Changing a minibinder against bacterial S-adenosylmethionine decarboxylase

Target, S-adenosylmethionine decarboxylase: MSTAVNTFQLDTFEMLMPGSEGTDQPWGWHLVLNLYDCDPERIRSAEVIRRYVIELCDLIEMKRFGEPIIVDFGEDPRVSGYSLVQLIETSNITGHFANQSNAAYIDIFSCKKFDPEKAAIFTIETFGAGKAKGTFFNRE

Starting binder: GFFDDLMNLETAEEYLKEFIAEAEEYLEHHTKYAEAVRTALALAREVLDNGVEKYSPELRAGLQDMITLIRRVIRQ

Computed backbone of the complex, before any changes:
């Protein structure tokens, strides 16, 4: 039973609502996740990243538009690692996986509301992050 | 062109056609990144074929980001 090594921290959830003369329906919902101390084998695996985004979309009930793009940049070691883009009917999911720092930067945006804690927990568990920060807000 | 992007419906078709031509040319001569290039090419073709105006601004912005990423790959 491993309990002491991995610390989960979800930073801030903000709900931005339009003003009284605006709309009651924001443009969309945005979850920004920074993962730290990730499992180096997982963030370097295109197969893990592909499975992740497919399962994430199922979990948060988002219909994928096309297959994901997963491309490894190697030119600058400070930023080398996979980049992920998955289009969904209501917007997109992007990710950058940094080899040097074992960090991952994931952005989930959708005009359709989704459960940000469920998405964050799944993301953190998938990449084995030791620490994470999240911000959830609506977009106008 | 200076004004080519997917967010401007007046230029979006040209933007996609230019990318499609670039991607097709790349695939004739290169195998590195080919799977990613083919994926973006398929998406660009689908949007062009169905009509760019049928897709939300959010999806078009995502596709533009995807195309930008692929262009960095193709042009290195």
């Amino acid at each position: 039973m491993s309990t002491a090594v991995n610390t989960f921290q979800l930073d801030t959830f903000e709900m931005l609502m339009p003003g009284s003369e605006g709309t009651d329906q924001p443009w969309g919902w945005h979850l920004v996740l920074n993962l730290y101390d990730c499992d180096p084998e997982r963030i370097r695996s295109a197969e893990v990243i592909r499975r992740y985004v497919i399962e994430l979309c199922d979990l948060i009930e988002m219909k994928r538009f096309g297959e994901p793009i997963i491309v490894d940049f190697g030119e600058d070691p400070r930023v080398s690692g996979y980049s992920l883009v998955q289009l969904i009917e209501t917007s997109n999911i992007t990710g950058h996986f940094a080899n040097q720092s074992n960090a991952a930067y994931i952005d989930i945006f959708s005009c359709k509301k989704f459960d940000p804690e469920k998405a964050a927990i799944f993301t953190i568990e998938t990449f084995g992050a030791g620490k994470a920060k999240g911000t959830f807000f609506n977009r106008e | 062109g200076f004004f080519d992007d997917l967010m401007n419906l007046e230029t979006a078709e040209e933007y996609l056609k230019e990318f499609i031509a670039e991607a097709e040319e790349y695939l004739e001569h290169h195998t590195k990144y080919a799977e990613a290039v083919r994926t973006a090419l398929a998406l660009a073709r689908e949007v062009l074929d169905n009509g760019v105006e049928k897709y939300s601004p959010e999806l078009r912005a995502g596709l533009q980001d995807m195309i930008t990423l692929i262009r960095r790959v193709i042009r290195q």

All structures here are computed, and every effect on binding is a prediction rather than a measurement.

Does changing the binder's glutamate 46 to leucine and leucine 59 to methionine weaken or strengthen its grip?

Result: The predicted grip weakens greatly, so the start remains the working design. Glu46 in helix 2 and Leu59 in helix 3 both rest on target Phe65, and Leu59 also meets target Glu89. The variant cannot be placed reliably, and neither change can be blamed alone.

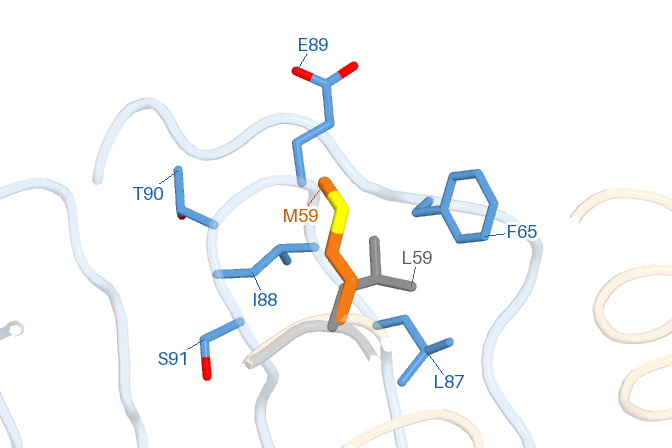
Leucine 59 to methionine, overlaid on the earlier pose, with the old side chain gray, the new one orange and target residues, including Phe65 and Glu89, blue. Dashes in these pictures mark polar contacts in a single prediction; the discussion ignores those that don't recur across predictions.

Is the interaction likely to be reinforced by changing tyrosine 33 to asparagine and alanine 61 to tyrosine?

Result: No, it is likely severely undermined, and both are dropped. The binder's loop residue Tyr33 touches target Val71 and hydrogen-bonds to the Asp72 backbone, while Ala61 in helix 3 has no steady partner. No dependable binding position emerges to explain the loss.

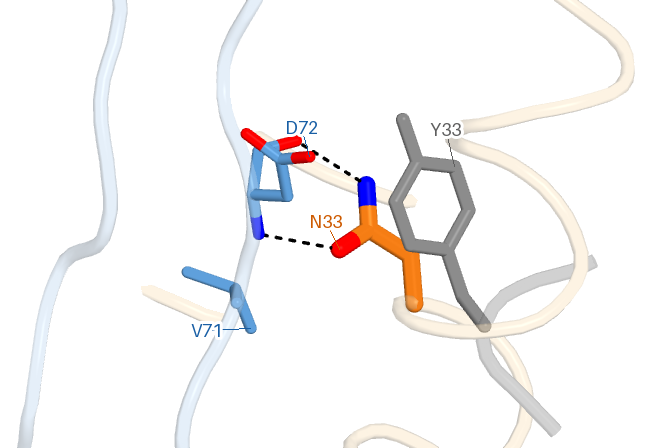
Tyrosine 33 to asparagine, beside target Val71 and Asp72.

In which direction does changing glutamate 58 to histidine push binding?

Result: Predicted binding stays put, so glutamate remains. Both side chains reach from helix 3 to target Trp27, Ser91, Phe109 and Cys111, and histidine adds a hydrogen bond to the Trp27 backbone. Binder Lys32 gains a salt bridge to target Glu75, but binder Arg72 leaves target Phe73, perhaps offsetting the gains.

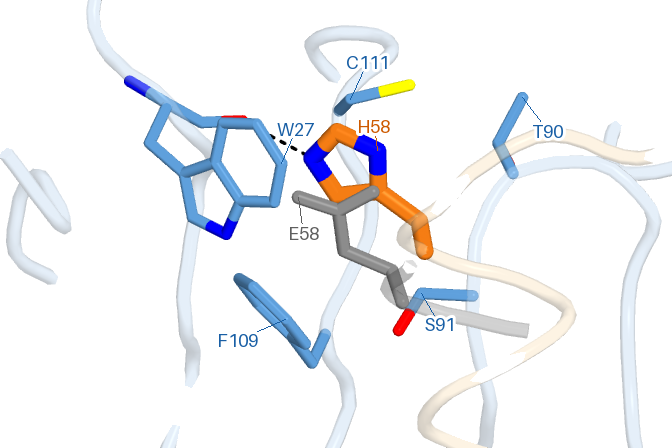
Glutamate 58 to histidine, among target Trp27, Ser91, Phe109 and Cys111.

Does changing only tyrosine 33 to asparagine loosen or tighten the grip?

Result: The modelled grip tightens, and Asn33 enters the working design. The smaller, polar residue keeps tyrosine's contacts and also settles against target Asp72. Binder Lys32 pairs with target Glu75, which may help, although binder Met66 loses target Val85 and Leu87. This casts suspicion on Tyr61 in the earlier pair.

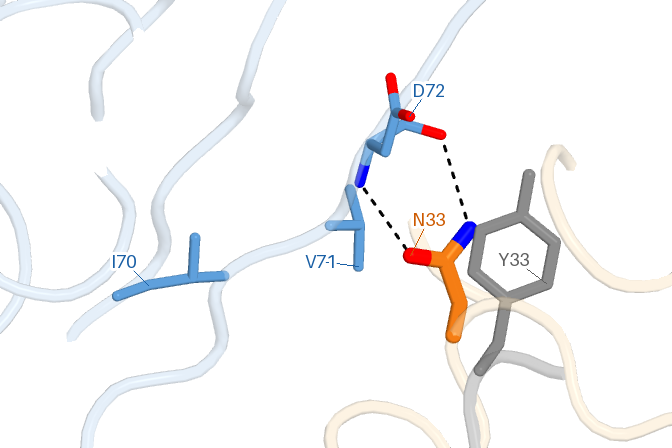
Tyrosine 33 to asparagine, with target Ile70, Val71 and Asp72.

With Asn33 in the binder, is changing glutamate 58 to histidine likely to reinforce the interaction?

Result: No, it is likely badly undermined, and glutamate stays. Here Glu58 touches target Cys111, whereas the histidine variant has no trustworthy placement. The contacts do not explain why a previously neutral change now costs so much.

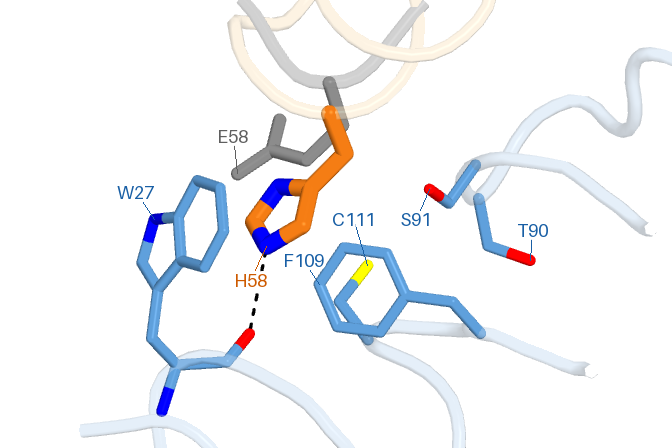
Glutamate 58 to histidine, near target Trp27, Ser91 and Cys111.

Which way does changing alanine 40 to isoleucine move binding?

Result: Sharply downward in the prediction, so alanine is kept. Ala40 in helix 2 only grazes target Ile69, while isoleucine presses against it. Binder Met66 regains target Val85 and Leu87, but binder Val47 loses target Phe65, suggesting that the added bulk displaces the helix.

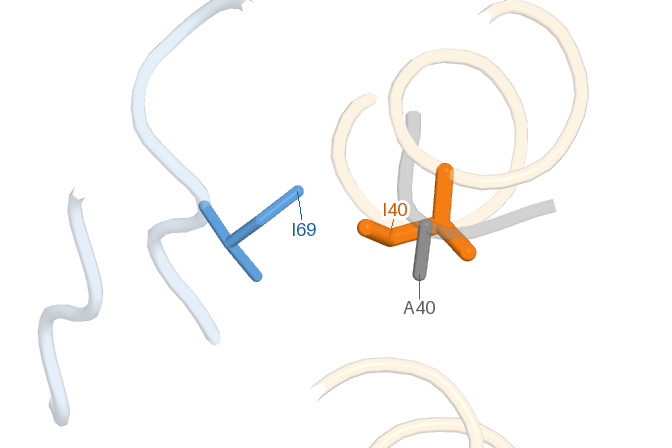
Alanine 40 to isoleucine, next to target Ile69.

Does changing leucine 43 to glutamine weaken or strengthen the grip?

Result: It strengthens the predicted grip, and Gln43 joins the working design. Both residues lie against target Phe65 and Gly66 from helix 2. Glutamine's amide also hydrogen-bonds to the backbone of target Glu67, a possible source of the gain in this setting.

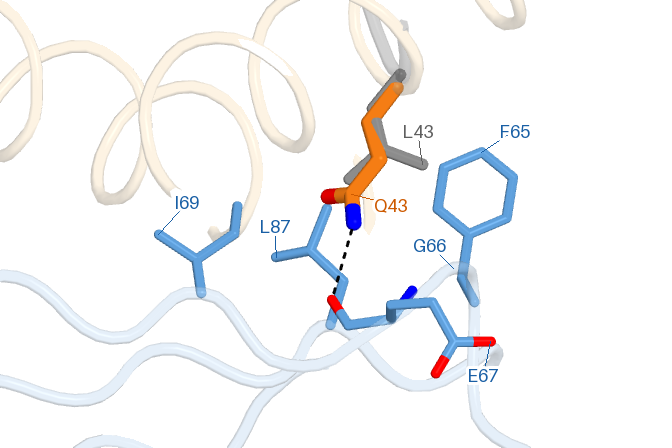
Leucine 43 to glutamine, with target Phe65, Gly66 and Glu67.

Is the interaction likely to benefit from changing alanine 36 to serine and leucine 59 to isoleucine?

Result: No, it likely suffers greatly, and neither is kept. In helix 2, serine turns a glancing contact with target Ile70 into a hydrogen bond to its backbone. Binder Ile59 keeps target Phe65 and adds Glu89. However, the binder's Lys32 salt bridge disappears, and its Thr39 and Gln43 lose target Glu67 and Gly66 respectively. Either change could be responsible.

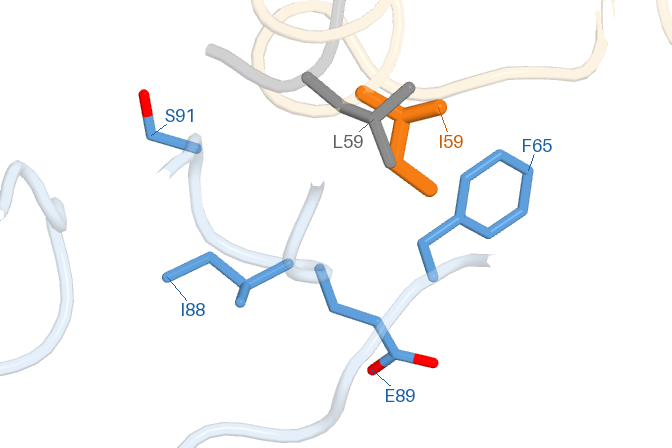
Leucine 59 to isoleucine, beside target Phe65 and Glu89.

In which direction does changing glycine 62 to methionine push binding?

Result: Far downward, as computed, so glycine stays. Gly62 in helix 3 skims target Leu87 and Asn92, while methionine reaches target Ser91, Asn92 and Phe109. The binder's Lys32, Glu58 and Leu69 each lose a contact, as though the long side chain wedges the surfaces apart.

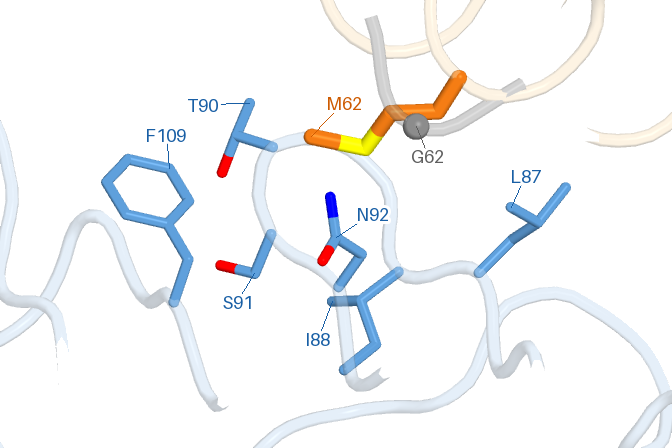
Glycine 62 to methionine, among target Leu87, Ser91, Asn92 and Phe109.

Does changing glutamate 46 to arginine loosen or tighten the grip?

Result: Neither; the predicted grip is essentially unchanged, and glutamate remains. Both residues lean on target Phe65, probably through their hydrocarbon portions, which would make the charge at the tip unimportant.

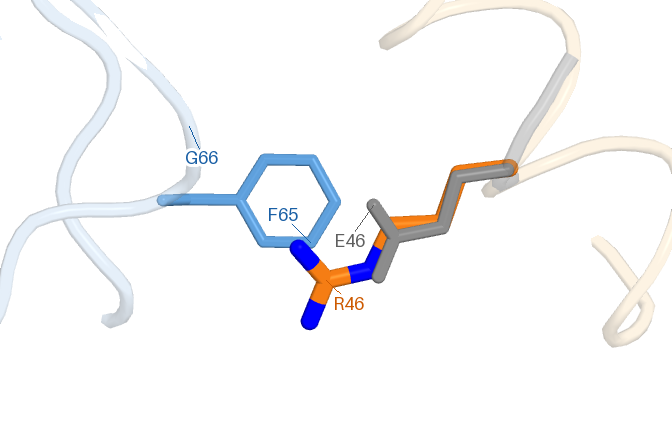
Glutamate 46 to arginine, near target Phe65 and Gly66.

Is the interaction likely to be reinforced by changing arginine 72 to glutamate?

Result: No, it is likely left as is, and arginine stays. Either side chain extends from helix 3 to target Phe73. Neither forms a salt bridge with the target, which may be why reversing the charge matters little.

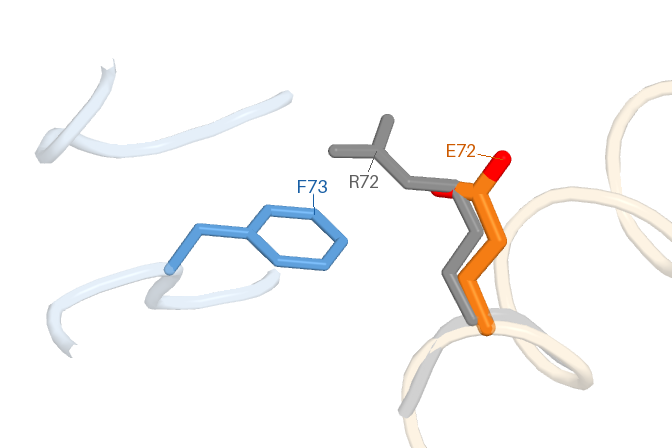
Arginine 72 to glutamate, beside target Phe73.

Which way does changing glycine 62 to threonine move binding?

Result: Predicted binding falls steeply, and glycine is retained. Threonine presses on target Leu87 and Asn92, which glycine merely brushes, while binder Glu58, Leu69 and Val73 lose target Ser91, Ser83 and Val71 respectively. Together with the methionine result, this suggests that helix 3 has little room here.

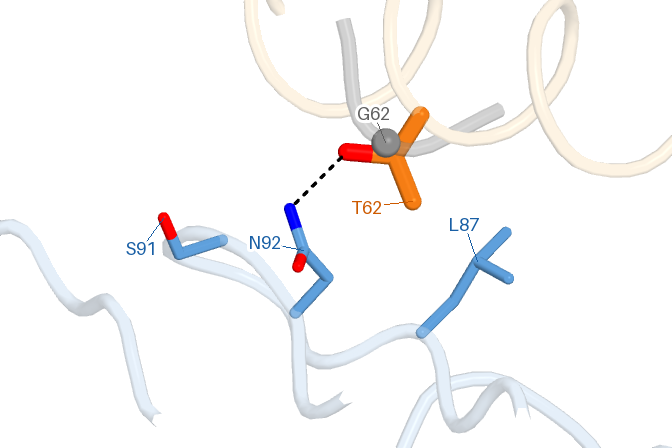
Glycine 62 to threonine, with target Leu87, Ser91 and Asn92.

Does changing glutamate 58 to histidine and aspartate 65 to isoleucine weaken or strengthen the grip?

Result: The computed grip strengthens, and both enter the working design. His58 keeps target Ser91 and Cys111, trades Thr90 for Trp27, and hydrogen-bonds to the Trp27 backbone and, through its own backbone, to Ser91. Also in helix 3, Ile65 brushes target Asn92, as aspartate does, and Thr94. Given histidine's earlier results, the gain may depend on the pairing or on binder Gln43.

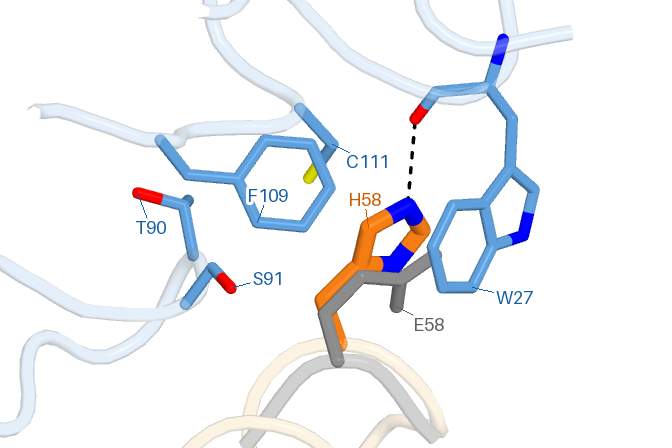
Glutamate 58 to histidine, with target Trp27, Thr90, Ser91 and Cys111.

Is changing leucine 63 to methionine likely to reinforce the interaction?

Result: No, it is likely much undermined, so leucine stays. Both meet target Leu87 from helix 3. Binder His29 gains a hydrogen bond to target Asp72, but binder Asn33 and Met66 lose target Val71 and Val85 respectively. Leucine's branched shape may seat the helix better.

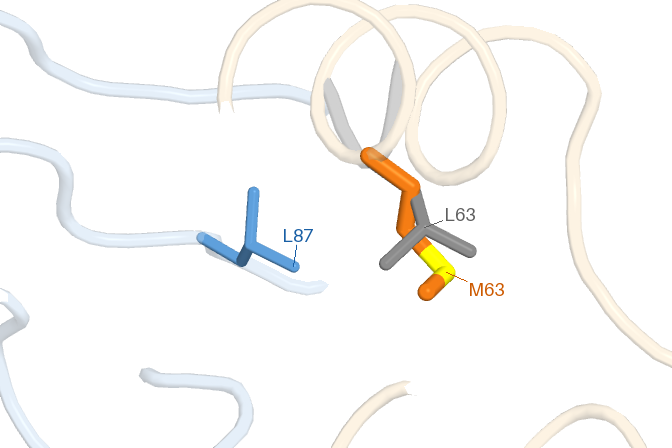
Leucine 63 to methionine, next to target Leu87.

In which direction does changing alanine 21 to glutamate push binding?

Result: Nowhere appreciable in the prediction, and alanine remains. Neither residue at this helix 1 position steadily touches the target. The backbone bond from binder His58 to target Ser91 disappears, as does the contact of binder Met66 with target Val85, without evident cost.

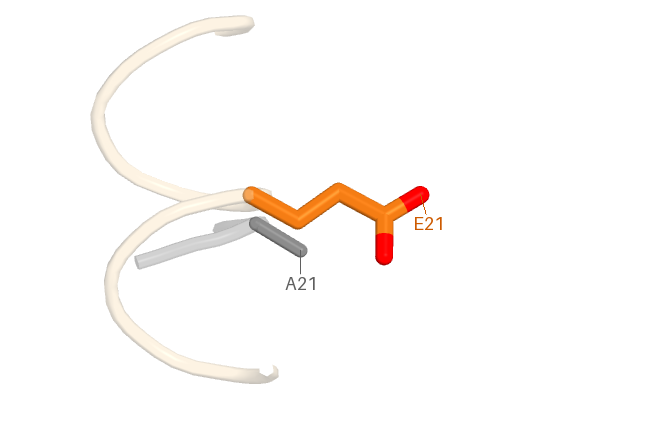
Alanine 21 to glutamate, with no target residue near enough to draw.

Does changing tyrosine 55 to phenylalanine and histidine 58 to valine loosen or tighten the grip?

Result: The modelled grip loosens, and both are dropped. In a binder loop, Phe55 preserves tyrosine's contact with target Phe65. Valine keeps target Trp27, Ser91 and Cys111 and adds Thr90, but both hydrogen bonds at position 58 vanish. That is a plausible cause, although removing tyrosine's hydroxyl could also matter.

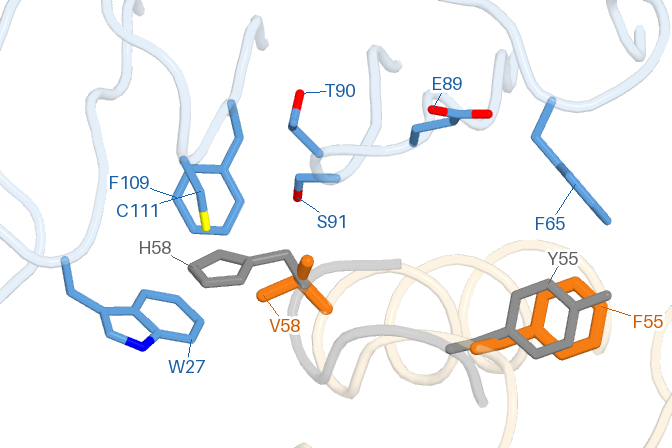
Tyrosine 55 to phenylalanine and histidine 58 to valine, with target Trp27, Phe65 and Ser91.

Is the interaction likely to be reinforced by changing glutamine 43 back to leucine?

Result: No, it likely stays much the same, and glutamine is kept. Leucine still covers target Phe65 and Gly66 but lacks the hydrogen bond to Glu67. Glutamine's earlier advantage therefore seems to depend on the rest of the binder.

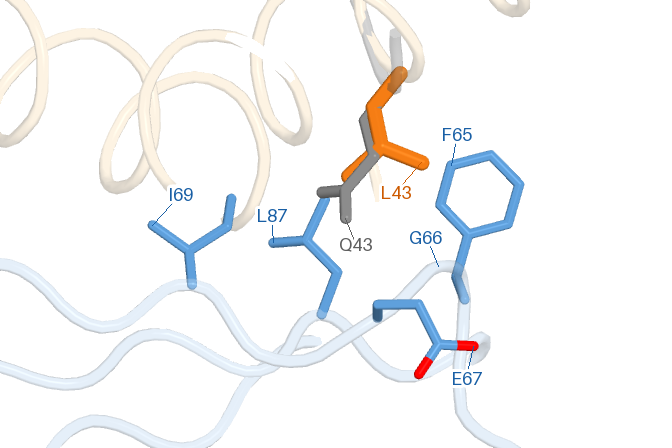
Glutamine 43 to leucine, beside target Phe65, Gly66 and Glu67.

The best design overall carries Asn33, Gln43, His58 and Ile65. Its interface is confidently modelled, and it is predicted to bind far better than the start.

Final binder: GFFDDLMNLETAEEYLKEFIAEAEEYLEHHTKNAEAVRTALAQAREVLDNGVEKYSPHLRAGLQIMITLIRRVIRQ

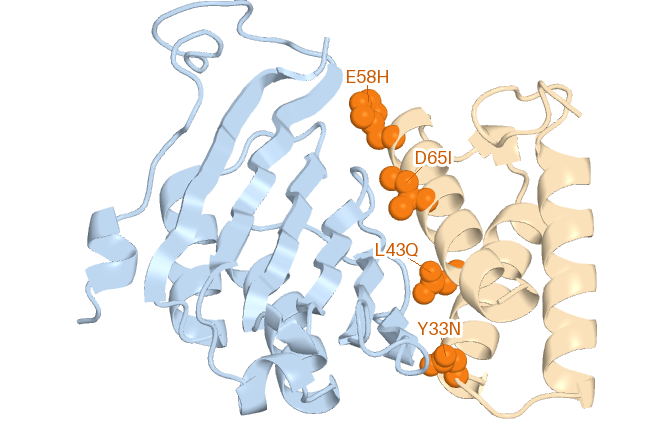
The final complex, with the target pale blue, the binder pale orange and side chains that differ from the start as orange spheres.

The predictions favor a binder that covers the target's nonpolar patches. Binder positions 43, 46, 47, 55 and 59 gather around target Phe65, with nonpolar or aromatic side chains at the last three. The binder's hydrophobic Leu63, Met66, Leu69 and Val73 cover the target strands bearing Ile69, Val71, Phe73, Val85 and Leu87.

Around these patches, the predictions favor polar binder residues that reach the target's backbone: asparagine at 33, glutamine at 43 (though leucine can serve), and histidine at 58, which features in a gain only alongside Ile65 and Gln43. Binder Lys32 supplies a salt bridge to target Glu75, while either charge is tolerated at binder positions 46 and 72. Avoid extra bulk at the binder's Ala40 and Gly62 and methionine at 63, and be cautious about replacing Leu59, since both paired variants that alter it are predicted to bind far worse.